# Substitutions in a minibinder against a protein adenylyltransferase

The site on this protein adenylyltransferase posed a mixed chemical problem. An exposed helix carried leucine, phenylalanine and isoleucine side chains, with acidic and basic residues close around them. A binder had to cover that greasy surface while accommodating charges that are costly to take out of water.

Target sequence: MTSRDEILDLLKSIKSDLTSRYKVRSIGLFGSFARMEGRTDSDVDLLVDFCEGADLFDLIELSDYPEEKIGRHVDLATPRAHRPEIRDGIYRDVVYA

The starting design, a helical minibinder of 83 residues: SGVEKDLVEIIDKAVPIAGFDEEEYQEYLNFMDRFLAVFGDKFTDKELLHIFVPSVKTVLKAFGISKETIEEAEREMLKVANN

Here is the predicted structure of the unmutated complex.
């Protein structure tokens, strides 16, 4: 799994599970793979927005699933991230699956 | 309970390092409550502590905390879990 489009296709293929099992409202790719600058050792950066009523436990329940399916280390971020360095860059780059 | 006190202490170690605001602190306490409700009767107290630390790290990462800060927080949290 080494290209932006390959990652997006995989996310699309699991999206019904993300919605039904993990309370995911939307999932997007950001970072180096979204900019088409990913390398073989790059992490996959995913932005996850959860349905209303989700909490930190729901985030933990999701945490390993995309990594298991993609076969590559995944960093999850949530729109509730309050740190400026994440918020501004994420929304500039993000591509939704 | 004794494990609940240790789980709160784990969260308390992360607070000054990660810079939690009051809303974030309450969210971590809610997470602890659900964690215990689901796993509390399935594992030993020691196992619960060692499962909980990586869970906190995952949340910190999702909230954009730097790798270096997470590693510092992990060292302090493990002092509680290993005690």
């Amino acid at each position: 799994m080494t290209s932006r489009d390959e990652i997006l296709d995989l996310l699309k293929s699991i999206k019904s599970d993300l919605t039904s099992r993990y309370k995911v409202r939307s999932i997007g790719l950001f970072g180096s793979f979204a900019r088409m600058e990913g390398r073989t050792d790059s992490d996959v950066d995913l932005l996850v927005d959860f349905c209303e009523g989700a909490d930190l436990f729901d985030l933990i329940e999701l945490s390993d699933y995309p990594e298991e399916k993609i076969g590559r280390h995944v960093d999850l971020a949530t729109p509730r991230a309050h740190r400026p360095e994440i918020r501004d860059g994420i929304y500039r780059d993000v591509v939704y699956a | 309970s004794g494990v609940e006190k240790d789980l709160v202490e784990i969260i308390d170690k992360a607070v000054p390092i990660a810079g939690f605001d009051e809303e974030e602190y309450q969210e971590y306490l809610n997470f602890m409550d659900r964690f215990l409700a689901v796993f509390g009767d399935k594992f030993t107290d020691k196992e619960l502590l060692h499962i909980f630390v990586p869970s906190v790290k995952t949340v910190l990462k999702a909230f954009g905390i730097s790798k270096e800060t997470i590693e510092e927080a992990e060292r302090e949290m493990l002092k509680v879990a290993n005690n």

All structures and effects on binding came from a computational model, and none was measured. Each variant was made from the best design up to that point, called the reference, and compared with it. Residues belong to the binder unless marked as the target's.

## F39A + S55I

This pair was predicted to bind worse than the starting design. In helix 2, F39 had rested against target F57, a contact that alanine did not maintain. In helix 3, I55 met target I60 as serine had. V59 gained contact with target L59, but N30 lost its hydrogen bond to target D55 and R34 its salt bridge to target D58. Removing the aromatic ring was a plausible cost, although neither substitution was tested alone.

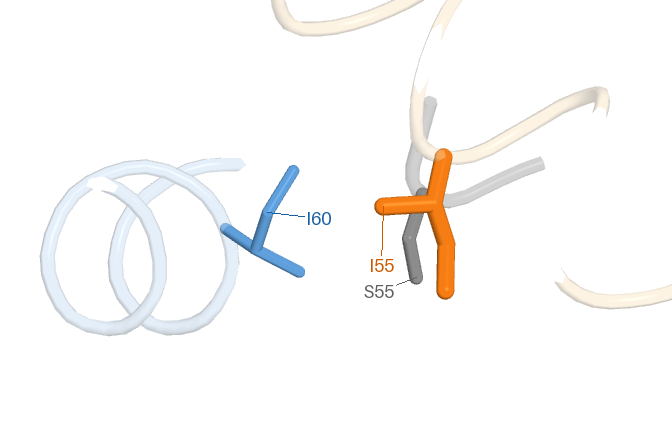
S55I beside target I60, with the old side chain gray, the new one orange and the target's residues blue. In every panel, a dashed line is a polar contact in that particular model; the discussion ignores those that don't recur across predictions.

## E27D

Predicted binding was essentially unchanged. Glutamate in helix 2 had touched target L56 and formed a salt bridge with target R80, and aspartate did both. The position apparently tolerated a shorter acid, but the substitution was not kept.

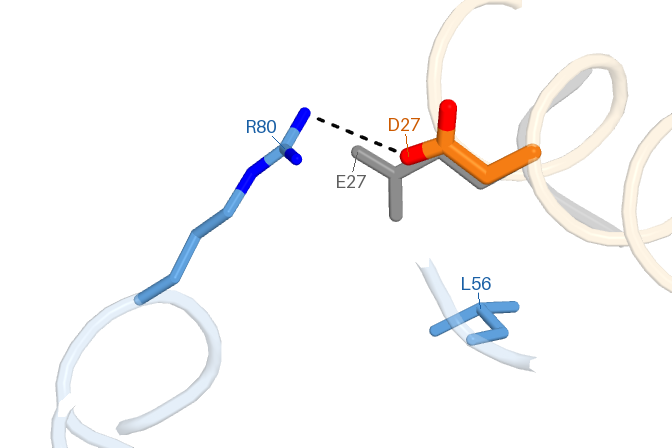
E27D with target L56 and R80.

## T58N

T58N was predicted to impair binding. Threonine in helix 3 had packed against target I60, whereas asparagine only grazed it. Exchanging a branched, methyl-bearing side chain for a polar amide probably suited that hydrophobic neighbor poorly, despite new contacts from E24 to target H82 and from V59 to target L59.

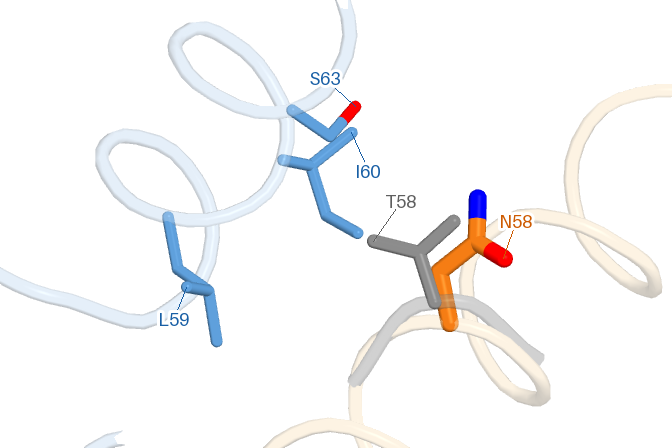
T58N with target L59, I60 and S63.

## R34W

Predicted affinity was far lower. From helix 2, R34 had lain against target D55 and F57 and formed salt bridges with target D55 and D58, although it also sat near the positive target K23. Tryptophan could not supply those charge pairs, which may explain the loss. The model could not place this variant reliably, so its contacts were unknown.

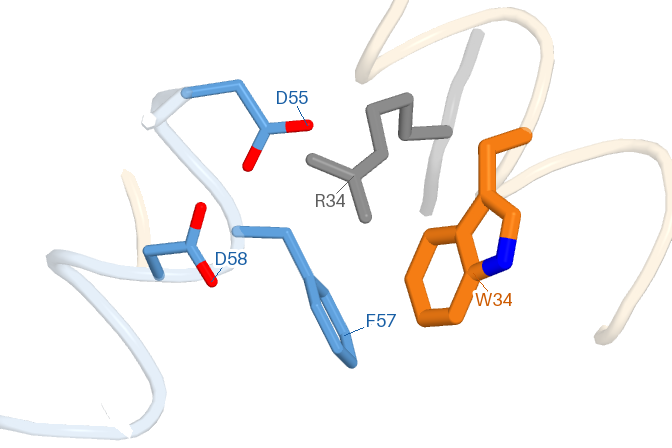
R34W with target D55, F57 and D58.

## E27Y + A62K

By the model, this variant was much less likely to bind. Tyrosine removed the charge that had paired with target R80. Lysine replaced a small helix 3 residue that had nestled against target L59 and shared a backbone hydrogen bond with target T78. Lost charge pairing or crowding could have been responsible, but the predicted arrangement was too uncertain to interpret.

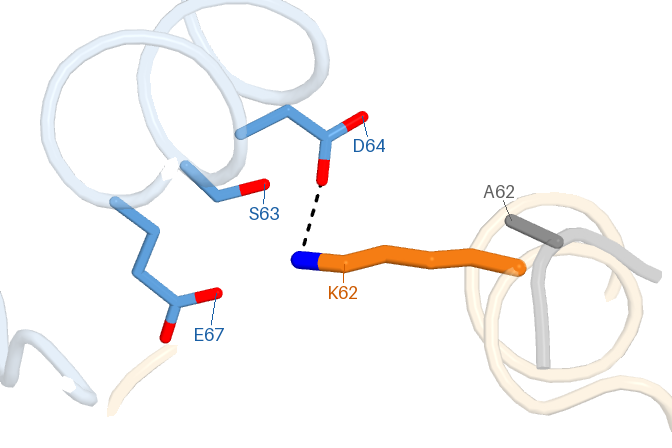
A62K with target S63, D64 and E67, the old binder laid onto the new pose.

## A62L

The leucine variant was predicted to bind far worse. L62 kept the contact with target L59 and the backbone hydrogen bond to target T78, and it also reached target L76. Elsewhere, N30 lost its hydrogen bond to target D55, and S55 parted from target I60. Extra bulk where the backbones met may have shifted the binder, so the added contact came at a price.

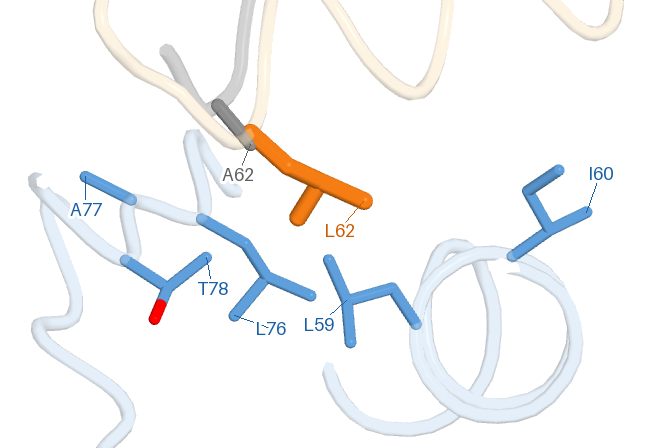
A62L with target L59, I60, L76, A77 and T78.

## F39Y + T69E

Together, these substitutions were predicted to improve binding. Y39 preserved the ring contact with target F57 and added a hydrogen bond to target E61, which phenylalanine had no hydroxyl to make. In helix 4, T69 had lacked a stable partner, whereas E69 formed a salt bridge with target R83. Either or both could have supplied the gain, and both were carried forward in the new reference.

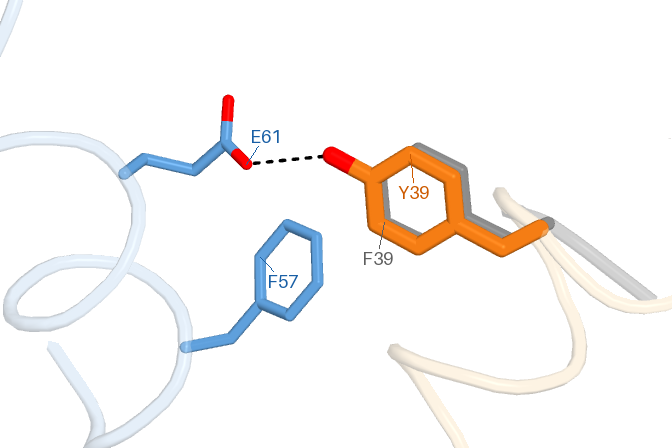
F39Y with target F57 and E61.

## P16K + E69K

This variant was a poorer predicted binder than the new reference. Position 16 in helix 1 made no lasting target contact before or after. Reversing the charge at position 69 broke the salt bridge with target R83, and E24 and F63 lost their hydrogen bonds to target H82. The reversal seemed the likelier cause, though an indirect effect of P16K remained possible.

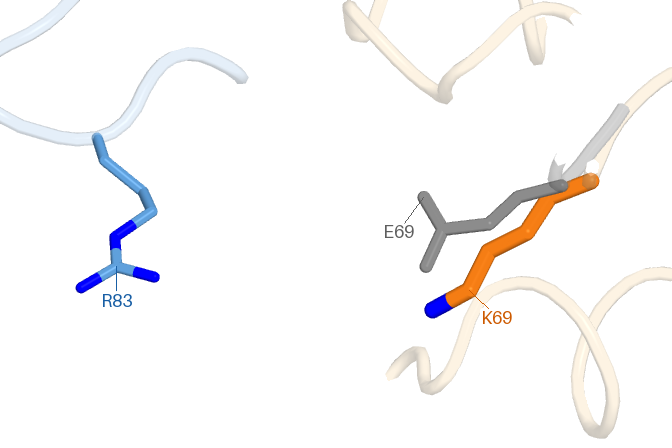
E69K with target R83.

## F35V

Predicted affinity stayed about level. F35 in helix 2 had only brushed target F57. Valine packed against it, while R34 lost its packing against target D55. These small changes may have offset each other, and the reference kept F35.

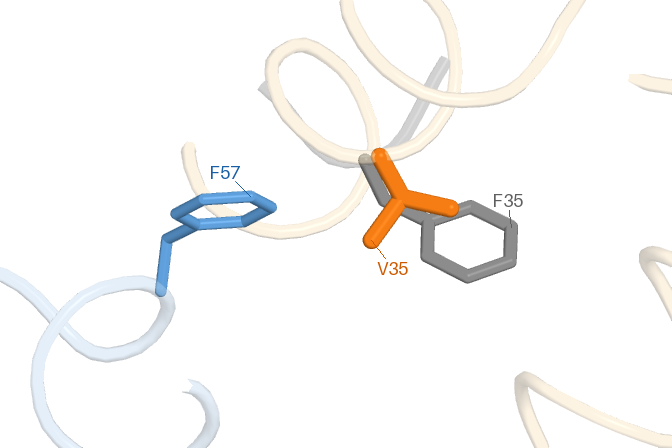
F35V with target F57.

## R34E

With glutamate here, the design was predicted to bind worse. E34 still touched target F57, but the salt bridges to target D55 and D58 disappeared, and its negative charge lay near target D55. N30 also lost its hydrogen bond to that aspartate, and F63 its packing against target H82. Together with R34W, this suggested that the acidic patch favored a positive partner.

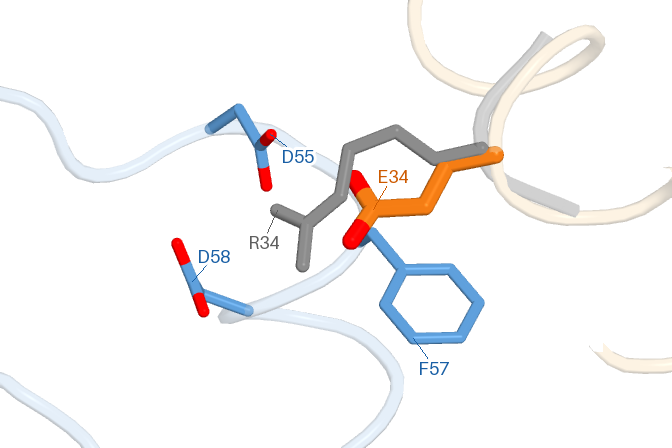
R34E with target D55, F57 and D58.

## F35D + T58V

The combination was predicted to impair binding severely. D35 lost the glancing contact with target F57, and V58 lay against target S63 instead of target I60. Among other shifts, F31 left target L56 and N30 lost its bond to target D55, though E24 gained a salt bridge with target R80. A carboxylate beside the hydrophobic patch may have been costly, but its effect could not be separated from that of T58V.

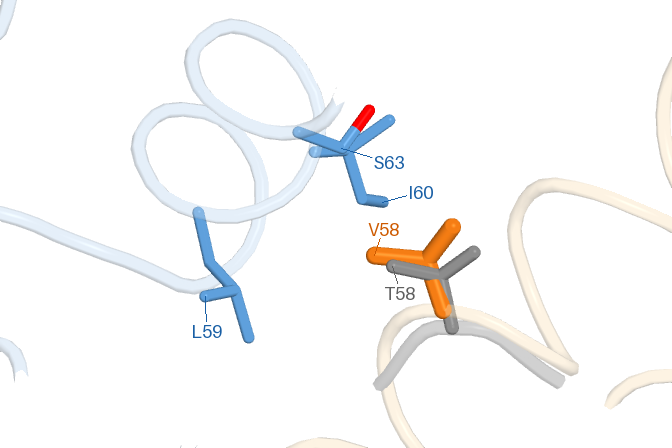
T58V with target L59, I60 and S63.

## E27Y + R34W

This was a far poorer predicted binder. Aromatic residues replaced the side chains that had formed salt bridges with target R80, D55 and D58, and no trustworthy arrangement of the complex emerged. R34W alone had been very damaging in the starting design, so the result said little about E27Y.

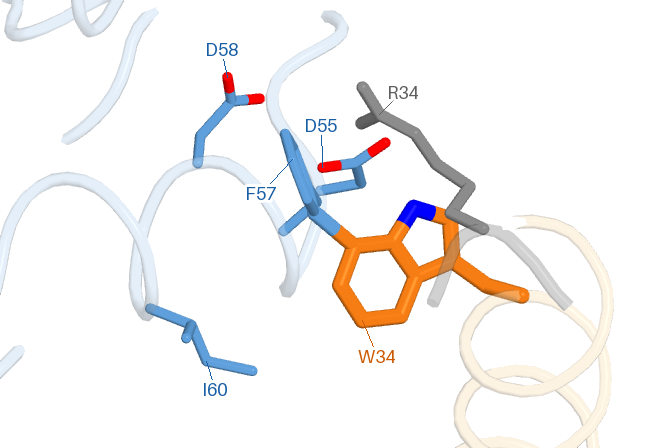
R34W with target D55, F57, D58 and I60.

## S55H + E69V

The model made this variant less likely to bind. Histidine retained serine's contact with target I60, but valine gave up the salt bridge to target R83. Y39 lost its hydrogen bond to target E61, and F63 lost both its contact with target R80 and its backbone bond to target H82. As with E69K, the result was consistent with a useful acid at position 69, although a second substitution again clouded the inference.

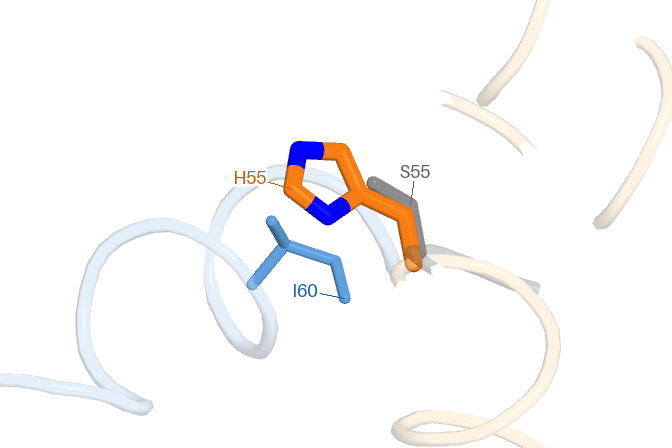
S55H with target I60.

## A62L on the F39Y + T69E background

Predicted affinity was again far lower. L62 touched target L59 and L76, but this time the backbone hydrogen bond to target T78 was lost, as was the packing of T58 against target I60. Similar outcomes on two backgrounds strengthened the inference that this position had little spare room.

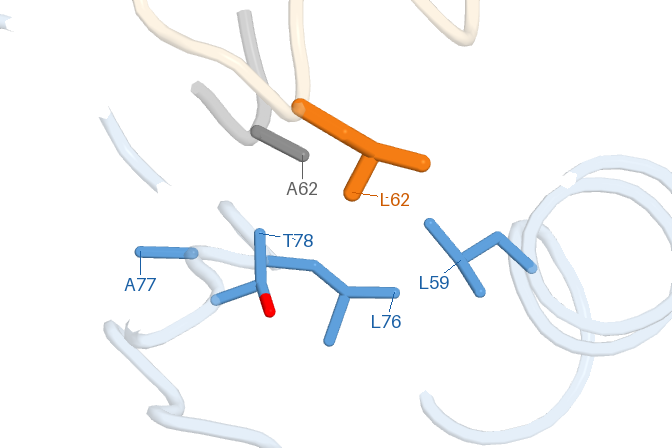
A62L with target L59, L76, A77 and T78.

## F31L

F31L was predicted to bind better and was carried into the reference. Phenylalanine in helix 2 had contacted target L56, F57 and I60, whereas leucine contacted only target L56 and F57. The contacts alone did not explain the gain, though a smaller hydrophobic side chain may have fitted more comfortably.

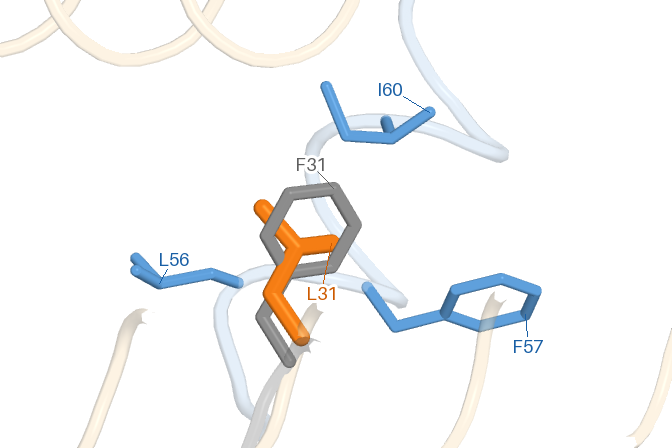
F31L with target L56, F57 and I60.

## E4R + Y28L

This pair made no appreciable difference to predicted binding. Position 4 in helix 1 had no consistent target partner with either charge. In helix 2, L28 covered target L56 as tyrosine had, suggesting that the ring was dispensable, and L31 gained contact with target I60. Neither substitution was kept.

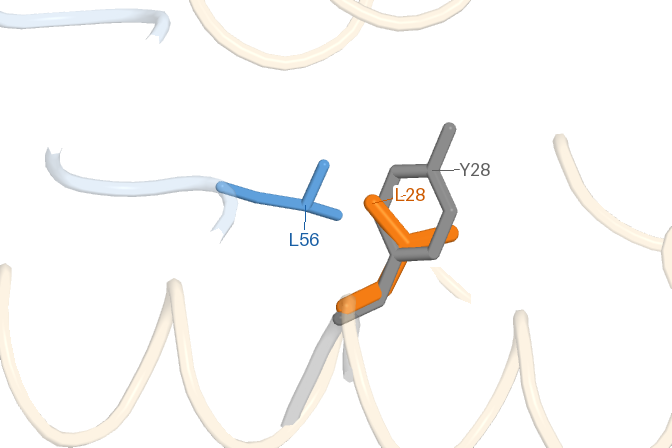
Y28L with target L56.

## F31L + F39Y + T69E

The best design overall carried these substitutions and was predicted to bind far better than the start, with a confidently modelled interface.

Final sequence: SGVEKDLVEIIDKAVPIAGFDEEEYQEYLNLMDRFLAVYGDKFTDKELLHIFVPSVKTVLKAFGISKEEIEEAEREMLKVANN

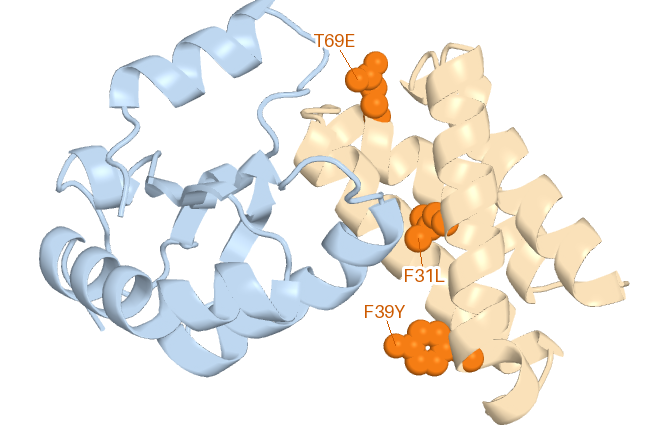
The whole final complex, with the target pale blue, the binder pale orange and the side chains of F31L, F39Y and T69E as orange spheres.

## What the target wanted from a binder

The predictions favored close, uncrowded coverage of target L56, F57, L59 and I60. Helix 2 supplied Y28, L31, V38 and Y39, and helix 3 supplied S55, T58, V59, A62 and F63. Leucine was preferred to phenylalanine at position 31, threonine to asparagine at 58, and alanine to leucine at 62, where the backbone bonded to target T78.

Around that patch, the model favored complementary polar groups: an acid of either length at position 27 for target R80, and arginine at 34 for target D55 and D58. Tyrosine at 39 and glutamate at 69, facing target E61 and R83, were favored as a pair. E24, N30 and K61 engaged target H82, D55 and D75, respectively, but were never varied.

The predictions argued most clearly against adding bulk at position 62 or replacing R34 with an aromatic or acidic residue. With less certainty, because the substitutions came in pairs, they also discouraged removing the ring at 39, removing the acid at 69 or placing an acid at 35.